Interviewer: How does the starting design, an antibody Fv, sit on the small subunit of Cardiobacterium exodeoxyribonuclease 7?

The starting Fv: VH: EVQLVESGGGLVQPGGSLRLSCAASGFTISDYYIHWVRKAPGKGLEWVARIRVDLDLIRYADSVKGRFTISADTSKNTAYLQMNSLRAEDTAVYYCSRDADPGSFALAYWGQGTLVTVSS VL: DIQMTQSPSSLSASVGDRVTITCRASQDIYSFLAWYQEKPGKAPKLLIYSASSLQSGVPSRFSGSRSGTDFTLTISSLQPEDFATYYCQQSLLGYLTFGQGTKVEIK

The target: MTYEQQLQQLETLIKQLENGDLSLDQTLAAYEQGVALIRACQQQLEQAEQRIQLLAHDANGEETLVPFADPGDGQP

Computed backbone of the complex, before any changes:
């Protein structure tokens, strides 16, 4: 699943939580699924950041940039 | 390579207990949801339970709640399904499965299954 | 609870036919739907996830689509190895529900 697909699923779950028609059990299950998606997104962002850092180190201002969008380098 | 191997199935009398194991290799079970899914003779697939052991997140289908307990031992990279108060309708092949991505609940990896028969 | 209703329960088709299987959710499940293939004596195989995304290693003749609460699995040109039972599965709110299955038989 792509990062964008994970974000779309997360946004959908947040909308369901905000609408307030869930039982307590459904709310907890949606929260659990949301936490798992957040962690999956974080892992993808960490992997993308590592790839950008590797290319910047090797290329040093050259054409070897990863085709990914800029991940906001330097933000922990 | 991701692999899941179920064991512990067998013949048991109604009201009895049985413990299934799901030995995982090629990944760390604490990083994913592990699911149990069953297929009864002449019926379709039924989700039974799931665990995310690192987060202590467990859910059960209503049909097994209070009777079955899912658990995991991360040192053995193994998940378990403890089945108590077994009924004839619990007769099925039991599969363990892992989702493709954590929280997607699209079950990309499956074991071979283990047969549980509940009969007098 | 979310109910998943598959139709038809079975169908017969010839090699090369276009086969369509439908699954209806009892409420909006957005794109939280997967399709599986099951063959006798084997574990289910994931075909489609997120309603329309093709799982890695699955032939491109398989596709999924969504229209509201109606979901469709399409096999564009049926092959002999596609003789199987197909299941849809929803996962909205962290509970998994399978449809009852559709058996595809080759004439």
């Amino acid at each position: 699943m792509t990062y964008e697909q994970q974000l779309q699923q997360l946004e959908t779950l947040i909308k369901q939580l905000e609408n307030g028609d869930l039982s307590l059990d459904q709310t907890l299950a949606a929260y659990e699924q949301g936490v798992a998606l957040i962690r999956a997104c974080q892992q993808q962002l960490e992997q993308a950041e590592q790839r950008i850092q590797l290319l910047a180190h090797d290329a040093n201002g050259e054409e070897t940039l990863v085709p990914f969008a800029d991940p906001g380098d330097g933000q922990p | 390579e991701v692999q899941l191997v179920e064991s512990g199935g067998g013949l048991v009398q109604p009201g009895g207990s049985l413990r299934l194991s799901c030995a995982a290799s090629g990944f760390t079970i604490s990083d994913y949801y592990i699911h149990w899914v069953r297929k009864a003779p002449g019926k379709g697939l039924e989700w039974v339970a799931r665990i995310r052991v690192d987060l202590d997140l467990i859910r059960y289908a209503d049909s097994v709640k209070g009777r079955f307990t899912i658990s995991a031992d991360t040192s053995k990279n193994t998940a378990y399904l403890q089945m108590n108060s077994l009924r004839a309708e619990d007769t099925a092949v039991y599969y363990c499965s892992r989702d493709a991505d954590p929280g997607s609940f699209a079950l990309a990896y499956w074991g071979q299954g283990t047969l549980v028969t509940v009969s007098s | 609870d979310i109910q998943m209703t598959q139709s038809p329960s079975s169908l017969s088709a010839s090699v090369g036919d276009r086969v369509t299987i439908t699954c209806r959710a009892s409420q909006d499940i957005y794109s939280f739907l997967a399709w599986y293939q099951e063959k006798p004596g084997k574990a289910p195989k994931l075909l489609i996830y997120s309603a329309s995304s093709l799982q890695s290693g699955v032939p491109s003749r398989f596709s999924g689509s969504r229209s509201g609460t109606d979901f469709t699995l399409t096999i564009s040109s049926l092959q002999p190895e596609d003789f199987a039972t197909y299941y849809c599965q929803q996962s909205l709110l962290g509970y998994l529900t399978f449809g009852q299955g559709t058996k595809v038989e080759i004439k």

Designer: It has no reliable placement. All structures and outcomes here are computed, so experiments might show something different. H: and L: mark the antibody's heavy and light chains, target residues have no prefix, and numbering is sequential along each chain.

Interviewer: What do the replacements H:R59N and L:L92Y do?

Designer: Neither original residue, in CDR-H2 and CDR-L3 respectively, has contacts I can trust. The mutant comes out about level in the prediction and is still unplaced, so the start remains the current lead.

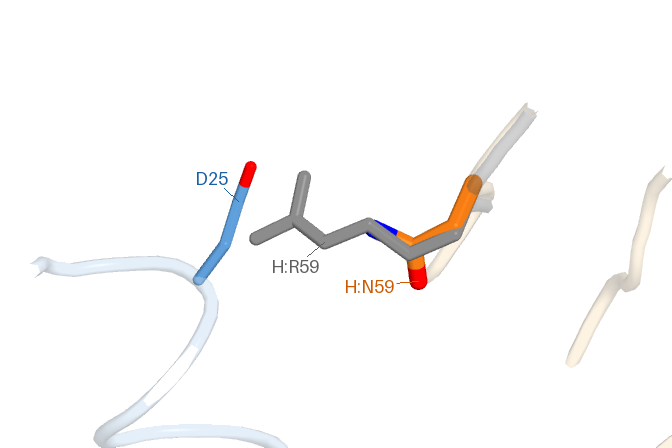
H:R59N near target Asp25, with the old side chain gray, the new one orange and the target blue. The close-ups each come from a single predicted structure, whose polar contacts are dashed; some don't hold up in repeat predictions, and the text doesn't count them.

Interviewer: And H:Y33F with L:Y95F?

Designer: These tyrosines, in CDR-H1 and CDR-L3, also lack defined partners. The mutant is predicted to bind far more tightly and becomes the current lead. H:Phe33 rests on Ala36 and L:Phe95 on Ala29. Rings without hydroxyls probably suit these small nonpolar patches, though I cannot credit either alone.

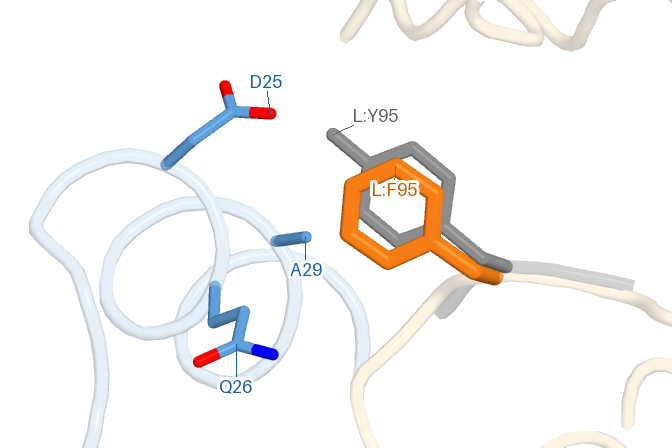
L:Y95F beside target Asp25, Gln26 and Ala29.

Interviewer: What about H:L55F and L:L93F?

Designer: H:Leu55 in CDR-H2 grazes Val35 and Arg39, while L:Leu93 lies against Gln16, Leu22 and Ala30. The pair comes out behind in the prediction. H:Phe55 leans on Arg39 and L:Phe93 keeps the leucine's partners, so the contacts don't explain the drop.

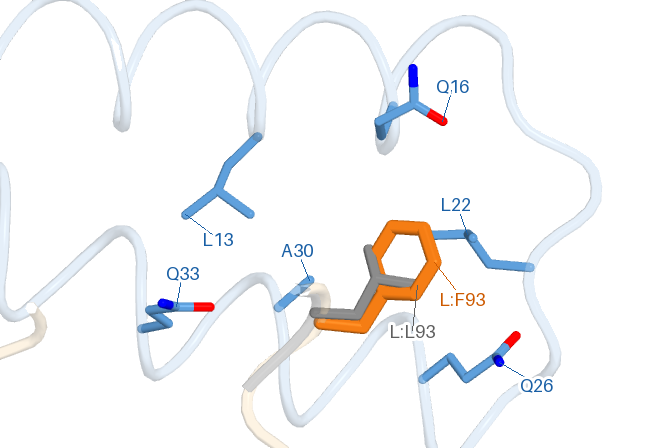
L:L93F among target Gln16, Leu22 and Ala30.

Interviewer: How does H:R59I with L:F32G fare?

Designer: H:Arg59 forms salt bridges with Asp25 and Glu32, and L:Phe32 in CDR-L1 covers Gln9, Thr12 and Leu13. This is a much poorer predicted binder, with no dependable pose. Losing the charge pairing, the ring's broad surface or both could be responsible.

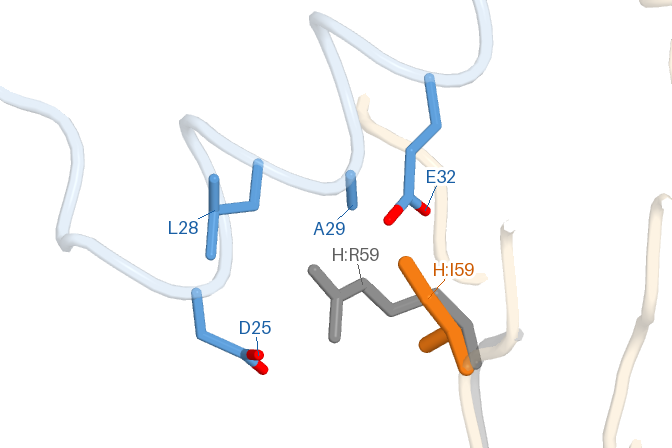
H:R59I with target Asp25, Ala29 and Glu32.

Interviewer: Suppose H:R52Y, H:L55F and H:A100E come together?

Designer: H:Arg52 sits near the similarly charged Arg39, H:Leu55 skims Val35 and Arg39, and H:Ala100 in CDR-H3 has no lasting contact. The combination is predicted to strengthen binding, and all three carry forward. H:Tyr52 and H:Pro102 now meet Ala36, H:Phe55 covers Val35 and Arg39, and H:Glu100 finds no steady partner. Relieved repulsion and fuller packing are plausible reasons.

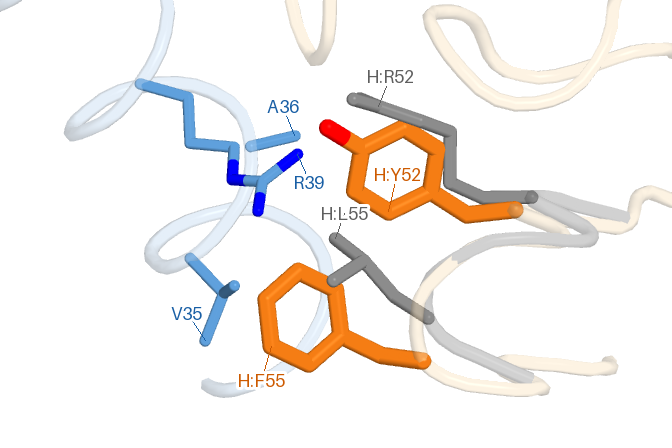
H:L55F and H:R52Y by target Val35, Ala36 and Arg39.

Interviewer: What happens with H:F55W, H:F105L and L:F32L?

Designer: H:Phe55 touches Val35 and Arg39, H:Phe105 touches Gln33, and L:Phe32 spans Gln9, Thr12 and Leu13. The mutant is far inferior by the score. H:Leu105 still reaches Gln33, but H:Trp55 keeps only Val35, L:Leu32 keeps only Gln9, and L:Ser91 loses its backbone hydrogen bond to Gln33. Those losses may outweigh gains such as a salt bridge from H:Asp31 to Arg39.

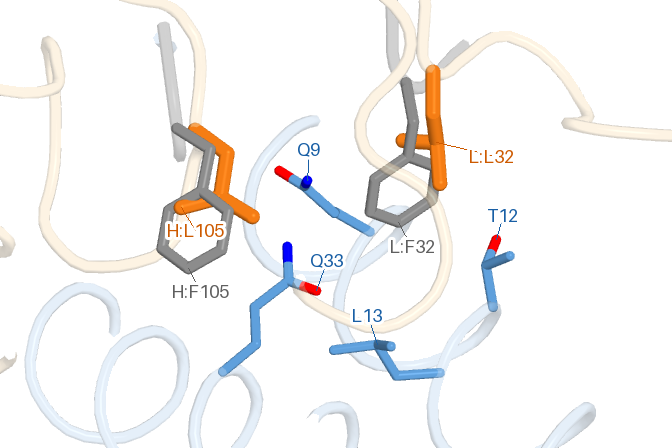
L:F32L and H:F105L with target Gln9, Thr12, Leu13 and Gln33.

Interviewer: And H:D101Y with H:G103A, both in CDR-H3?

Designer: H:Asp101 hydrogen-bonds to the backbone of Met1, and the H:Gly103 backbone to Gln33. The mutant is predicted to bind more weakly. H:Tyr101 makes extensive contacts, including hydrogen bonds to Gln6 and Gln44, and H:Ala103 adds packing against Ala36 and Leu37. However, H:Pro102 leaves Ala36, L:Phe32 leaves Leu13, and L:Ser91 loses its bond to Gln33. The extra bulk may disturb the wider fit.

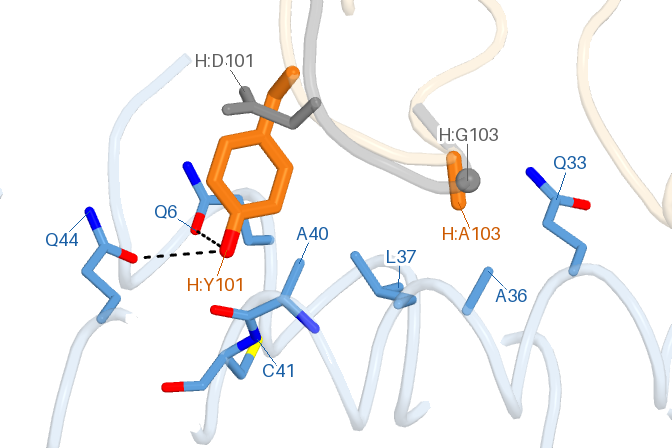
H:D101Y and H:G103A amid target Gln6, Gln33, Leu37, Ala40 and Gln44.

Interviewer: What comes of L:L93G and L:F95P?

Designer: L:Leu93 nestles among Gln16, Leu22 and Ala30, with L:Phe95 on Ala29. This mutant falls far behind in the prediction and has no settled placement. The replacements remove nonpolar surface and may also reshape CDR-L3, since glycine loosens a backbone and proline constrains it.

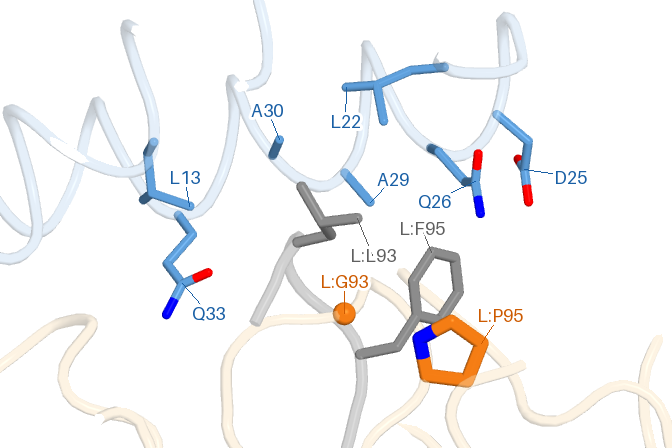
L:L93G and L:F95P near target Leu22, Ala29 and Ala30.

Interviewer: How about L:Y30L, L:S31V and L:G94E?

Designer: L:Tyr30 lies against Thr12 and hydrogen-bonds to Gln16, L:Ser31 brushes Gln9, and the L:Gly94 backbone bonds to Gln33. Together the replacements are predicted to weaken binding greatly, leaving the pose uncertain. Leucine cannot supply tyrosine's hydrogen bond, and glutamate may not fit where glycine does.

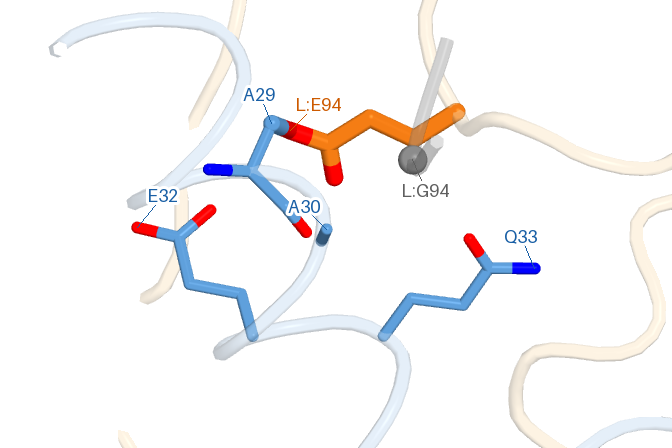
L:G94E beside target Ala29, Ala30, Glu32 and Gln33.

Interviewer: What about H:F33W with H:R50L?

Designer: H:Phe33 sits on Ala36, and H:Arg50 in CDR-H2 forms a salt bridge with Glu32. The result is a far poorer predicted binder that cannot be placed reliably. Leucine gives up the charge, and tryptophan might crowd the helix.

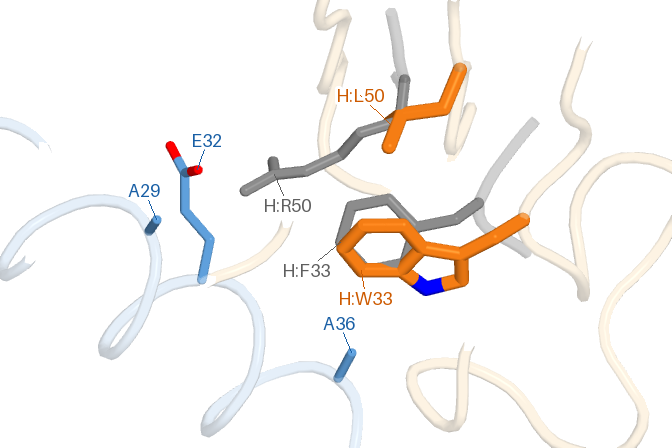
H:F33W and H:R50L with target Ala29, Glu32 and Ala36.

Interviewer: And L:G94N with L:F95D?

Designer: The glycine's backbone bonds to Gln33, and the phenylalanine covers Ala29. The mutant is predicted to bind much more weakly. L:Asn94 only grazes Gln26 and Ala29, L:Asp95 holds no steady contact, and H:Arg59 loses its bridge to Glu32. Aspartate probably suits this nonpolar patch between acidic residues poorly, and the loop may need its glycine.

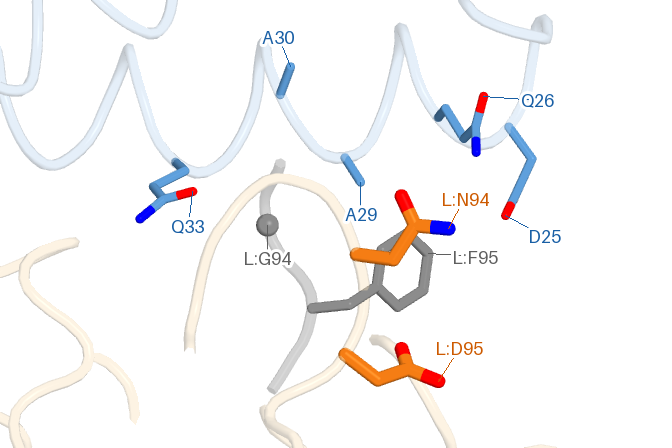
L:G94N and L:F95D near target Asp25, Gln26, Ala29 and Gln33.

Interviewer: What do H:Y32D and L:S31D do?

Designer: H:Tyr32 in CDR-H1 has no stable partner, and L:Ser31 just reaches Gln9. This mutant is superior by the score and becomes the current lead. L:Asp31 hydrogen-bonds to Gln9, plausibly because a carboxylate readily accepts a bond from glutamine's amide. H:Asp32 makes no steady contact, but could contribute indirectly.

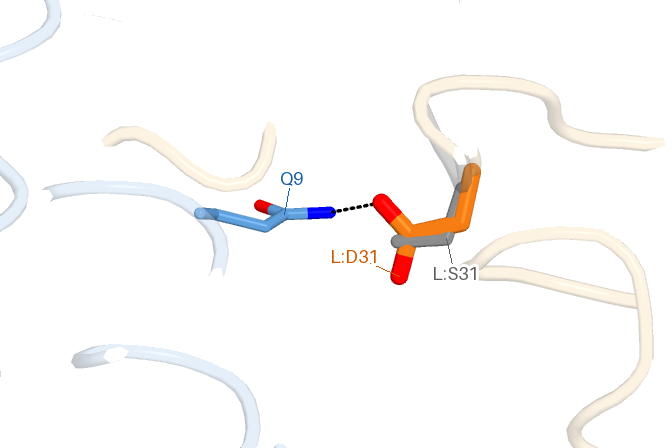
L:S31D next to target Gln9.

Interviewer: How do H:P102M, L:Y30V and L:F32H compare?

Designer: H:Pro102 rests on Ala36 and Ala40, L:Tyr30 engages Thr12 and Gln16, and L:Phe32 covers Gln9, Thr12 and Leu13. The mutant comes out far behind in the prediction. Methionine adds Arg39, but valine loses the Gln16 bond, histidine misses Leu13, and the bonds from L:Asp31 to Gln9 and L:Leu93 to Gln33 disappear. An eroded light-chain interface is the likely cost.

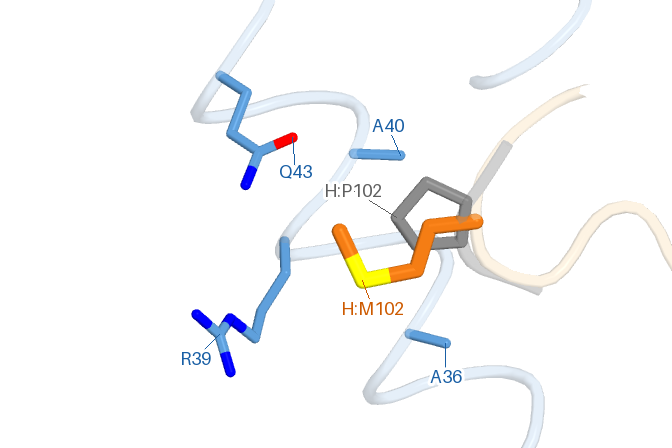
H:P102M among target Ala36, Arg39, Ala40 and Gln43.

Interviewer: And H:L57R with L:D31T?

Designer: H:Leu57 in CDR-H2 lies across Glu32 and Val35, while L:Asp31 bonds to Gln9. The pair is predicted to weaken binding. H:Arg57 touches Glu32 without forming a salt bridge and gives up Val35, L:Thr31 merely brushes Gln9, and H:Pro102 leaves its alanines. Both the lost packing and the lost bond could matter.

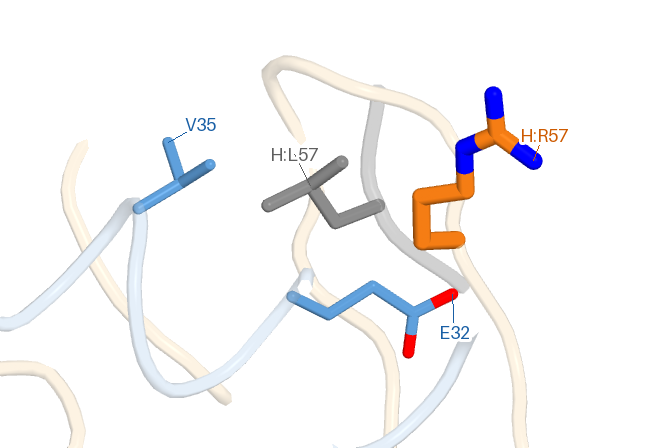
H:L57R beside target Glu32 and Val35.

Interviewer: What of H:F33K and H:Y52S?

Designer: Both original rings press against Ala36. The mutant is greatly inferior by the score. H:Lys33 forms a salt bridge with Glu32 and H:Ser52 hydrogen-bonds to it, but H:Asp54 and H:Phe55 lose Arg39, and H:Leu57 loses Val35. The new polar links apparently cannot make up for disrupting this patch.

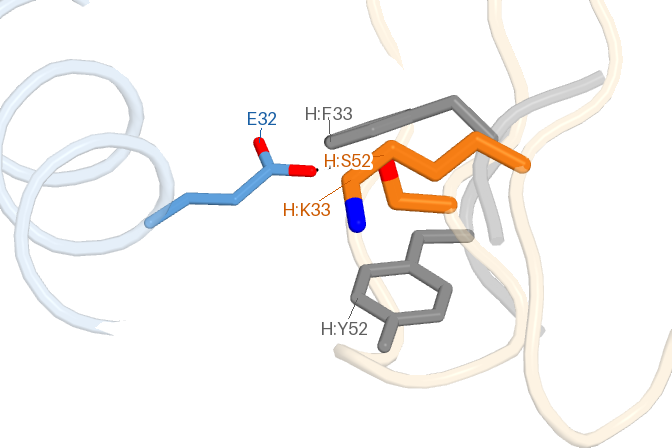
H:F33K and H:Y52S with target Glu32.

Interviewer: What about H:D31K and H:Y52W?

Designer: H:Asp31 in CDR-H1 has no consistent contact, and H:Tyr52 meets Ala36. Predicted binding is essentially unchanged, so the current lead stays. H:Lys31 is also unengaged. H:Trp52 spreads over Val35, Ala36 and Arg39, a gain perhaps offset as H:Leu57 leaves Val35 and the salt bridges from H:Asp54 to Arg39 and framework H:Lys65 to Asp25 break.

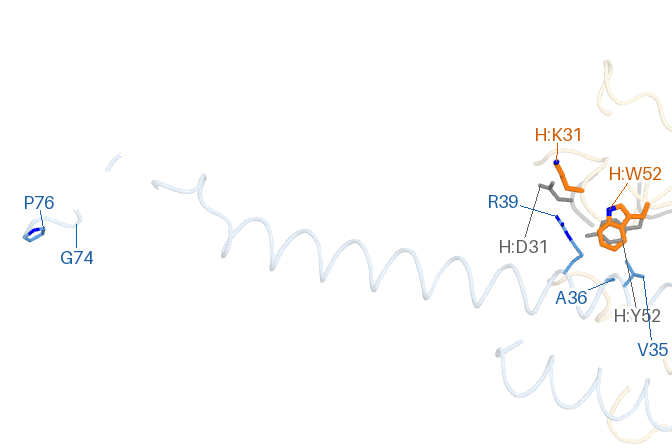
H:Y52W and H:D31K with target Val35, Ala36 and Arg39.

Interviewer: Which design is best overall?

Designer: The one carrying H:Y32D, H:Y33F, H:R52Y, H:L55F, H:A100E, L:S31D and L:Y95F. It is a far better predicted binder than the start, with moderate confidence in the modelled interface.

Its sequence: VH: EVQLVESGGGLVQPGGSLRLSCAASGFTISDDFIHWVRKAPGKGLEWVARIYVDFDLIRYADSVKGRFTISADTSKNTAYLQMNSLRAEDTAVYYCSRDEDPGSFALAYWGQGTLVTVSS VL: DIQMTQSPSSLSASVGDRVTITCRASQDIYDFLAWYQEKPGKAPKLLIYSASSLQSGVPSRFSGSRSGTDFTLTISSLQPEDFATYYCQQSLLGFLTFGQGTKVEIK

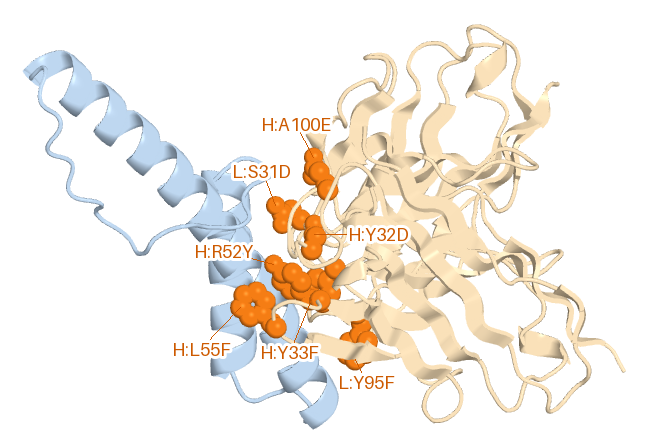
The final complex, with the target pale blue, the binder pale orange and the side chains that differ from the start as orange spheres.

Interviewer: So what does this target want from a binder?

Designer: The predictions favor aromatic rings over its helical alanines: H:Phe33 and H:Tyr52 on Ala36, and L:Phe95 on Ala29. H:Phe55, H:Leu57 and H:Pro102 extend that packing to Val35, Arg39 and Ala40. Opposite charges border it, with H:Arg50, H:Arg59 and H:Lys65 facing the acidic Asp25 and Glu32 patch, and H:Asp54 facing Arg39.

Along Gln9 to Gln16, they favor the rings of L:Tyr30 and L:Phe32, an acceptor such as L:Asp31, and the nonpolar L:Leu93. Gln33 takes backbone hydrogen bonds from both CDR3 loops, where H:Gly103 and L:Gly94 seem best left small.

Because the replacements come in groups, these individual preferences are inferences. The predictions argue against shrinking the contacting rings, putting positive charge beside Arg39, or adding contacts at the expense of the surrounding fit.